A threonine in a loop of the target, a bacterial Rieske domain-containing protein, lay at the heart of the binding site, where the starting antibody Fv packed against it and hydrogen-bonded to its backbone. All structures and binding outcomes described here were computed, and none was measured.

Target sequence: MATPTTITGEHSLQRLTAAADRLDGVRRRDLSQGDWVLVTTKNSLYVICALGNDLYQVSGGYFDRKGLSPATTTINGCTWGGTAIKVDIVAGPGLFLEFGNRVLTTRIQNVRVLRAGQSLPH

Starting Fv: VH: QVQLVQSGAEVKKPGASVKVSCKASGYTFTDYYINWVRQAPGQGLEWMGWIDPDDGETNYAQKVQGRVTMTADTSTSTAYMDLRSLRSDDTAVYYCARDLGEEGFYGMGVWGQGTTVTVSS VL: DIVMTQTPLSLSVTPGQPASISCKSSQSFVELNIIVYAYWYLQKPGQPPQLLIYKTSNRASGVPDRFSGSGSGTDFTLKISRVEAEDVGIYYCMQSFEETVTFGQGTKVEIK

Folding the sequences together gives this model.
């Protein structure tokens, strides 16, 4: 599997700035209460339900490993693996998701949104 | 207690290679990135790159790209930085530093004691 | 890459007086809803660097509350409310973007 660094290919600030406007990800403003976001990372599957008021119920990955699932948390946004964070994206392929408790996922490989009223994932 | 213990000082001639080790203890080695940072005499800090010990993924600073190889041995919880084709301006103290967070890169929270590498004729 | 510029490069402080160090990054990404945090490190004489402040304003474990960080956009500040002899050393700000880490050039803090 290609690593996260191959997604951008280079560390040019110009290239990264241009790519940020075209991220194929789930924006915070586009989620409604009851929507689900399924985030497949290098190591894990995170199952996220929007609760409204910028709160999320999360299971999987780190939370499963620590016996915390399901947990209620905020989502700070997505990072490129450093000190920069895109605060309007909940999850985007090629990025790292940062939860409100400062847990950072491994690199996101796939994101799927299930709108309220659709079948819940397993 | 989290610790990073580095190998001892090295004296090398121009054109040689050096391999610095960084042995980790007190935590799950594969959960955190290891960064390498160097500091030439009287100069500031210069980041050289990082390695993810879990899968061996690396990212190198442009200035040393092509001359550096970073590796990790999970059986001994030891990270290595191999710098080739040494020049006199590679004379520096080399530090390893563990990432602050458990997953992904979060900043350098724990530092090794440093390894002095001197490159002279 | 982001360029980090610290001012001043050297600071001589009377014990018990405040000190302030500025760090400016070359570019802001606020228009793209990207926030770039600053980190601060202290390197005491003869020691490796140690983390003081992460994510702009959070003190690392064991760091006295006389240290505080602030800032946003491209402008970041580290303040020491009352400088003590043990605070002598070189202070570095740091940012990283796309997994590339950049340090400022450093600010040497001395006691008068």
């Amino acid at each position: 599997m290609a690593t996260p660094t191959t997604i951008t290919g280079e560390h040019s600030l110009q290239r990264l700035t241009a790519a940020a406007d075209r991220l194929d990800g789930v924006r915070r403003r586009d989620l409604s209460q009851g929507d689900w976001v399924l985030v497949t990372t290098k190591n894990s599957l995170y199952v996220i339900c929007a609760l409204g008021n910028d709160l999320y119920q999360v299971s999987g990955g780190y939370f499963d490993r620590k016996g915390l699932s399901p947990a209620t948390t905020t989502i700070n946004g997505c990072t490129w693996g450093g000190t920069a964070i895109k605060v309007d994206i909940v999850a985007g392929p090629g990025l790292f998701l940062e939860f409100g408790n400062r847990v950072l996922t491994t690199r996101i490989q796939n994101v799927r949104v299930l709108r309220a009223g659709q079948s819940l994932p397993h | 207690q989290v610790q990073l213990v580095q190998s001892g000082a090295e004296v090398k001639k121009p054109g040689a290679s050096v391999k610095v080790s960084c042995k980790a203890s007190g935590y799950t080695f594969t959960d955190y990135y290891i960064n390498w940072v160097r500091q030439a005499p009287g100069q500031g800090l210069e980041w050289m790159g990082w390695i993810d010990p879990d899968d061996g993924e690396t990212n190198y600073a442009q200035k040393v790209q092509g001359r550096v190889t970073m590796t990790a041995d999970t059986s001994t919880s030891t990270a290595y930085m191999d710098l080739r084709s040494l020049r006199s301006d590679d004379t520096a103290v080399y530090y390893c530093a563990r990432d602050l967070g458990e997953e992904g890169f979060y900043g350098m929270g724990v530092w090794g004691q440093g390894t002095t590498v001197t490159v002279s004729s | 890459d982001i360029v980090m510029t610290q001012t001043p490069l050297s600071l001589s402080v009377t014990p018990g007086q405040p000190a302030s160090i500025s760090c400016k990054s070359s570019q802001s990404f606020v228009e793209l809803n990207i926030i770039v945090y600053a980190y601060w490190y202290l390197q005491k004489p003869g020691q490796p660097p140690q983390l003081l402040i992460y994510k702009t304003s959070n003190r690392a474990s064991g760091v006295p509350d006389r240290f505080s960080g602030s800032g946003s956009g491209t402008d970041f500040t580290l303040k020491i409310s009352r400088v003590e002899a043990e605070d002598v050393g070189i202070y570095y700000c740091m940012q990283s973007f796309e997994e590339t880490v950049t340090f400022g050039q450093g600010t040497k803090v001395e006691i008068k």

HC and LC denote the antibody's heavy and light chains, and numbering runs sequentially along each chain. At the start, CDR-L1 paired its backbone with target Thr83, Ile85 and Val87, while CDR-L3 met Thr83 as well as Leu13 and Leu16 on a target helix. Acidic HC residues formed salt bridges with target Lys42 and Arg65. Each candidate was built on the baseline, meaning the best design so far, and compared with it.

## Candidate 1: HC E57D

HC Glu57, in CDR-H2, only grazed target Arg107, and the replacement shortened it while keeping its charge. Predicted binding was essentially unchanged, so the starting design remained the baseline. Asp57 made no lasting contact, and the salt bridge from HC Asp52 to target Lys42 disappeared. Neither interaction seemed to contribute much in this setting.

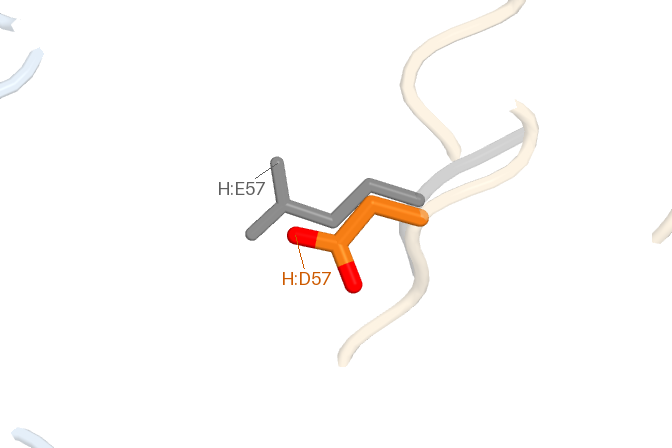
HC E57D, with the old side chain in gray overlaid on the new pose in orange; target residues, blue in close-ups, were too distant to draw. Dashes in these pictures mark polar contacts in a single prediction; some don't hold up in repeat predictions, and the text doesn't count them.

## Candidate 2: LC V30T

LC Val30, in CDR-L1, had no stable contact with the target and gave way to threonine, which has a similar shape but carries a hydroxyl. Predicted binding improved, and this became the baseline. Thr30 did not engage the target either, and LC Asn58 lost its hydrogen bond to target Arg102. The contacts did not explain the gain, although a polar group may have suited the loop's surroundings better.

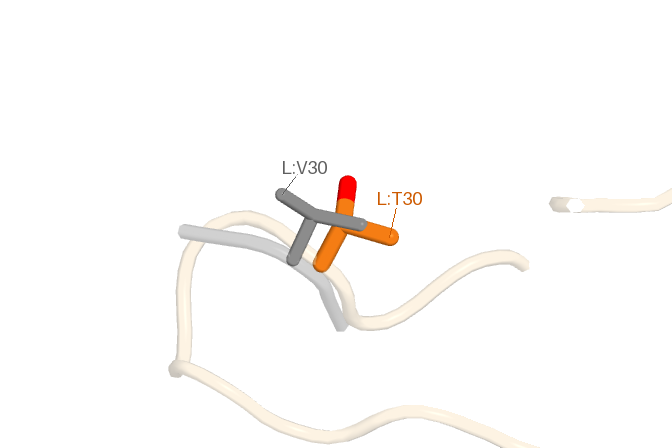
LC V30T, with no target residue near enough to draw.

## Candidate 3: LC I34A

LC Ile34, in CDR-L1, rested against target Trp80 and Lys86 before being trimmed to alanine. The replacement reduced predicted binding and was dropped.

Ala34 only brushed target residues Ala84 to Val87, and the antibody shifted. LC Asn33 stopped packing against target Asp88, and HC Tyr106 traded target Arg102 for Gly81 and Gly82, while LC Phe29 reached target Ala84. A methyl group was probably too small to cover the tryptophan ring and the lysine's hydrocarbon stem.

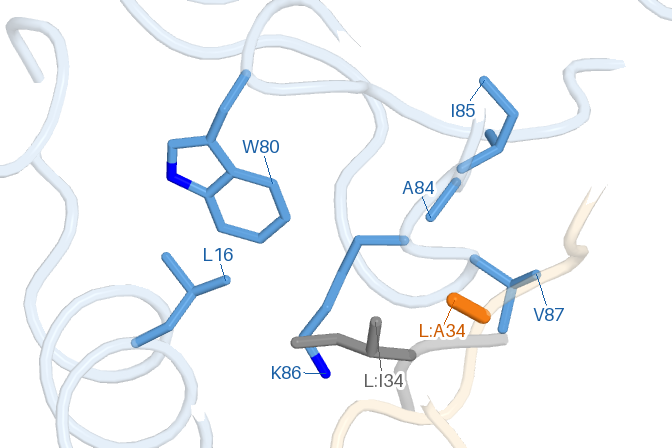
LC I34A among target Leu16, Trp80 and Ala84 to Val87.

## Candidate 4: HC E102I

HC Glu102, in CDR-H3, formed a salt bridge with target Arg65 and was exchanged for the nonpolar isoleucine. The result was improved predicted binding and a new baseline.

Ile102 lightly touched target Leu104. The salt bridge was gone, as was a backbone hydrogen bond between LC Ser96 and target Ala84. These contacts hardly accounted for the gain, but a β-branched, hydrophobic residue may have fitted better beside the leucine than a charged one.

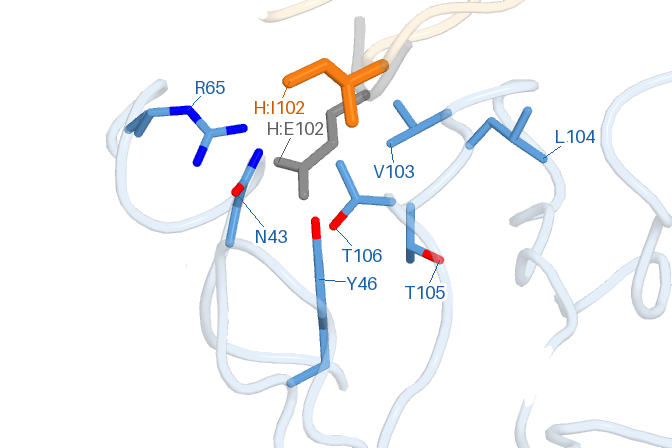
HC E102I with nearby target residues, including Tyr46, Arg65, Val103 and Leu104.

## Candidate 5: HC E57D

The shortening of HC Glu57 recurred on a baseline where this residue had no persistent target contact. Once again predicted binding stayed about level, and the replacement was not kept. Asp57 also remained clear of the target, which suggested that the length of this acidic side chain mattered little.

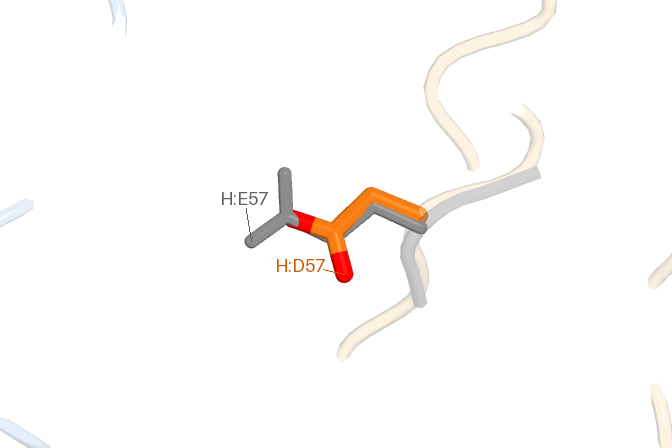
HC E57D, with the old binder overlaid on the new pose and no target residue in drawing range.

## Candidate 6: LC Y37T

LC Tyr37, in CDR-L1, hydrogen-bonded through its backbone to target Thr83 and packed against Thr83 and Ile85. With threonine in its place, predicted binding improved, and the replacement was carried forward.

Thr37 preserved the backbone bonds and added a side-chain hydrogen bond to the backbone of target Thr83. The ring's packing was lost, along with that of LC Val36 against target Ala84. A short hydroxyl able to reach the target's main chain was apparently worth more here than aromatic bulk.

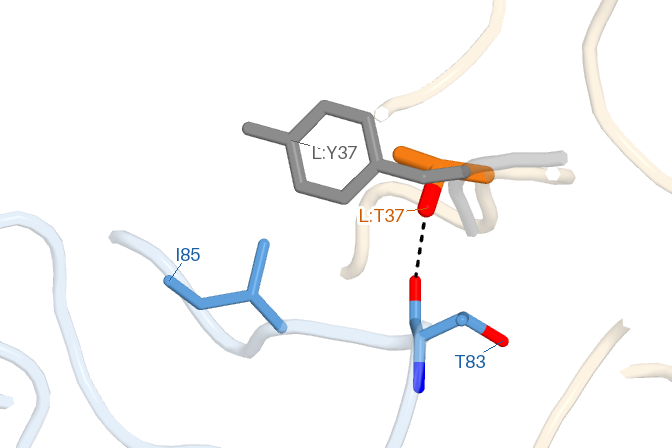
LC Y37T beside target Thr83 and Ile85.

## Candidate 7: LC I35V

LC Ile35, in CDR-L1, paired its backbone with target Ile85 and leaned on target Val87. Shortening it to valine left predicted binding much the same, and the baseline stood. Val35 retained both interactions, so the extra carbon of isoleucine seemed dispensable.

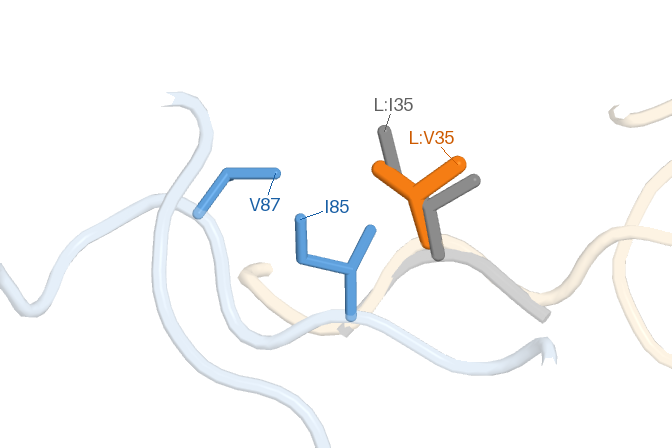
LC I35V beside target Ile85 and Val87.

## Candidate 8: LC M94K

LC Met94, in CDR-L3, made only glancing contact with target Thr83, and lysine introduced a positive charge there. Predicted binding was sharply reduced, and methionine stayed.

Lys94 touched Thr83 just as faintly, but the pose moved. HC Ile102 lost a backbone hydrogen bond to target Arg102, and HC Tyr106 lost its packing on that arginine. New links from HC Asp52 to target Lys42 and from HC Glu103 to target Tyr46 did not compensate. This position usually lies near the junction of the antibody chains, where a buried charge could have disturbed the binding loops.

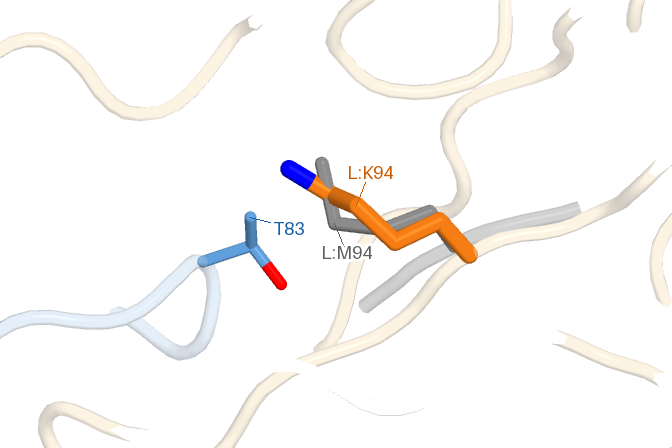
LC M94K near target Thr83, with the old binder overlaid on the new pose.

## Candidate 9: HC D55Q

HC Asp55, in CDR-H2, held a salt bridge with target Lys42 and was replaced by the longer, neutral glutamine. A large reduction in predicted binding followed, and the candidate was set aside. Gln55 hydrogen-bonded to and packed against target Asn43 instead, while LC Gln27 gained contact with target Leu13. Those neutral contacts were probably a poor substitute for the charge pair.

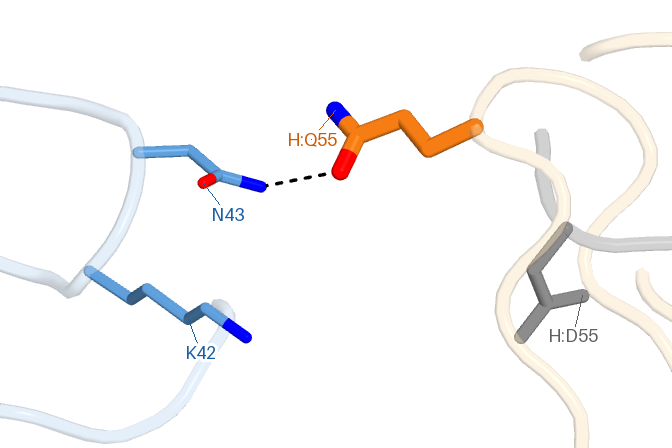
HC D55Q with target Lys42 and Asn43.

## Candidate 10: HC Y106A

HC Tyr106, in CDR-H3, lay across target Glu98, Arg102 and Leu104, and alanine removed its ring. Predicted binding hardly changed, so the baseline kept tyrosine. Ala106 merely skimmed target Thr83 and Leu104, but HC Leu100 now packed against target Arg102. That neighbor may have offset the loss, or the ring may have contributed less than its contacts implied.

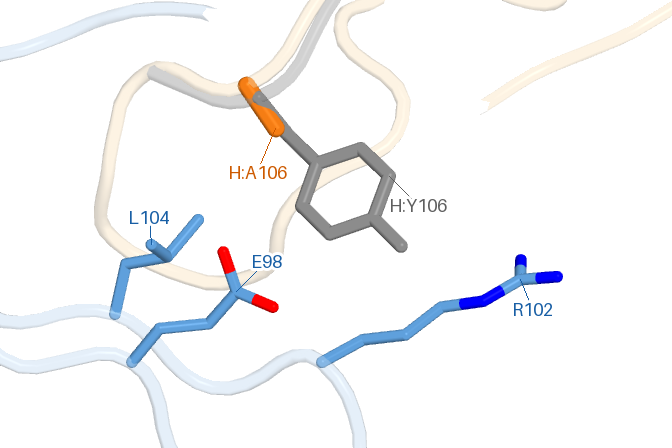
HC Y106A with target Glu98, Arg102 and Leu104.

## Candidate 11: LC K55R

LC Lys55, in CDR-L2, formed a salt bridge with target Glu98, and arginine offered the same charge on a larger group. There was no clear change in predicted binding, and lysine was retained. Arg55 kept the bridge and added packing against target Ile85. Either base seemed adequate, with little to gain from the extra contact.

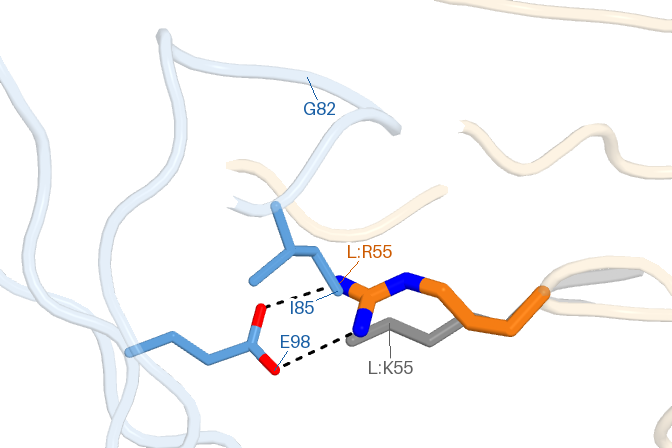
LC K55R with target Gly82, Ile85 and Glu98.

## Candidate 12: HC D31P/L100G

HC Asp31, in CDR-H1, formed salt bridges with target Arg65 and Lys66, while HC Leu100, in CDR-H3, just reached target Arg102. They became proline and glycine, respectively. Together the replacements greatly reduced predicted binding, and neither was kept.

Neither new residue held on to the target, and the pose shifted. CDR-H2 gained contacts with target Lys42 and Arg107, but HC Ile102 lost its backbone bonds to target Arg102 and Leu104 and its packing against Val103. Lost charge pairing, proline's rigidity or glycine's flexibility could each have contributed, and this candidate could not separate them.

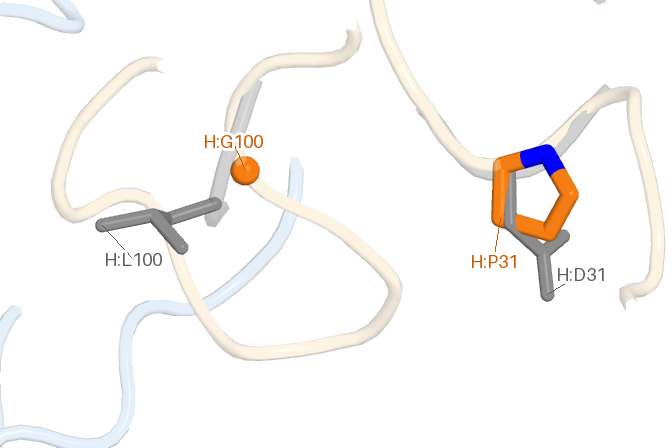
HC D31P/L100G, with the old binder overlaid on the new pose and no target residue close enough to show.

## Candidate 13: LC F29M

LC Phe29, in CDR-L1, was in marginal contact with target Ala84 and gave way to flexible methionine. Predicted binding fell steeply, leaving the baseline as it was. Met29 packed against target Thr17, and LC Asp1 and Gln27 reached target Thr8 and Leu13, respectively. These added contacts did not explain the drop. The ring may have braced CDR-L1 in a shape that fitted the target.

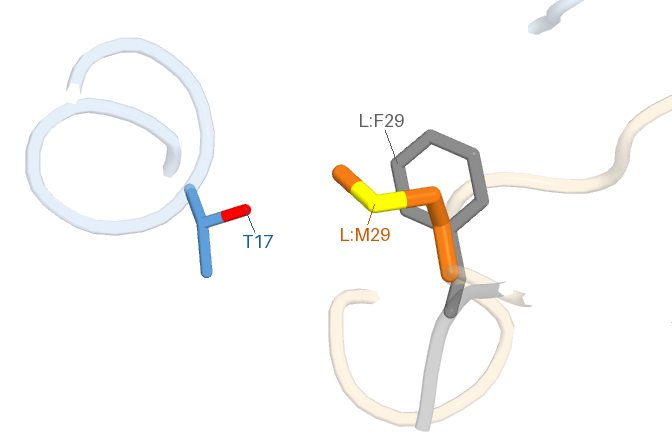
LC F29M near target Thr17, with the old binder overlaid on the new pose.

## Candidate 14: LC Q27L/E31D

In CDR-L1, LC Gln27 had no regular target partner, and LC Glu31 formed a salt bridge with target Lys86. Replacing them with leucine and aspartate improved predicted binding, and both were adopted.

Leu27 lightly touched target Leu13, Thr17 and Ala84. Asp31 kept the salt bridge and hydrogen-bonded through its backbone to target Asp21, although its charge sat close to target Asp21 and Asp88. LC Phe29 gained packing against target Ala20, and LC Thr30 a hydrogen bond to target Asp21. A closer fit of the loop to the helix plausibly outweighed the repulsion, but neither replacement could be credited alone.

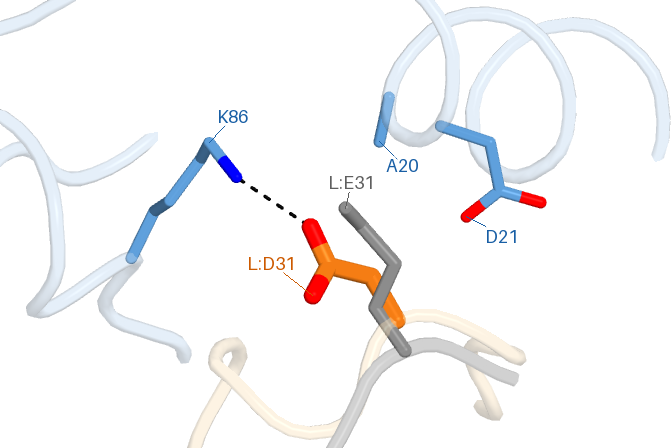
LC E31D with target Ala20, Asp21 and Lys86, with the old binder overlaid on the new pose.

## The final design and what the predictions favored

The last candidate was the best overall, combining HC E102I with LC Q27L/V30T/E31D/Y37T. Its predicted binding was greatly improved over the start, and its interface was modelled with confidence.

Final Fv: VH: QVQLVQSGAEVKKPGASVKVSCKASGYTFTDYYINWVRQAPGQGLEWMGWIDPDDGETNYAQKVQGRVTMTADTSTSTAYMDLRSLRSDDTAVYYCARDLGIEGFYGMGVWGQGTTVTVSS VL: DIVMTQTPLSLSVTPGQPASISCKSSLSFTDLNIIVTAYWYLQKPGQPPQLLIYKTSNRASGVPDRFSGSGSGTDFTLKISRVEAEDVGIYYCMQSFEETVTFGQGTKVEIK

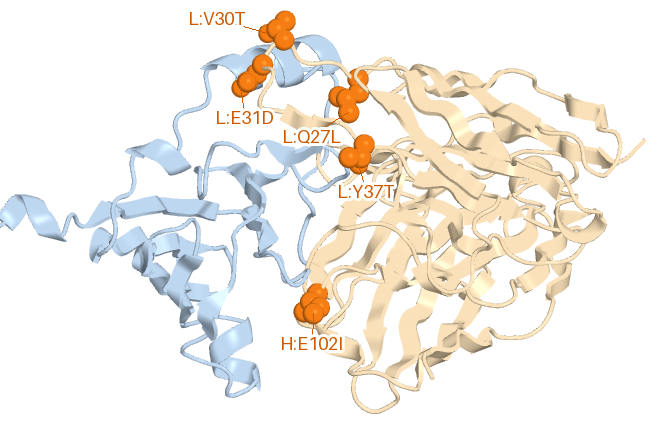
The final complex, with the target in pale blue, the binder in pale orange and side chains that differ from the start as orange spheres.

The predictions favored a binder that paired with the target's exposed backbone. LC Asn33, Ile35 and Thr37 followed target Val87, Ile85 and Thr83, while CDR-L3 bonded to target Trp80, Gly81 and Thr83. Along this stretch they favored a bulky hydrophobic side chain at LC 34, either isoleucine or valine at LC 35, and a small hydroxyl at LC 37. At HC 102 they preferred isoleucine to glutamate; in the final model it packed against target Tyr62 and Val103 and paired its backbone with target Arg102 and Leu104.

Facing the target helix from Leu13 to Asp21, the preferred arrangement was an aromatic ring at LC 29, threonine at LC 30, and LC Leu27 together with Asp31. Elsewhere, the best model matched charges, with an acid at HC 55 for target Lys42, an acid at HC 31 for target Lys66, and a base at LC 55 for target Glu98. HC 57 tolerated a shorter acid, and HC 106 the loss of its ring.

The predictions argued against shrinking LC 34 to alanine, swapping the LC 29 ring for methionine, neutralizing HC 55, placing a positive charge at LC 94, or combining proline at HC 31 with glycine at HC 100. Some of these residues scarcely touched the target, so sparse contact alone did not make a position safe to change.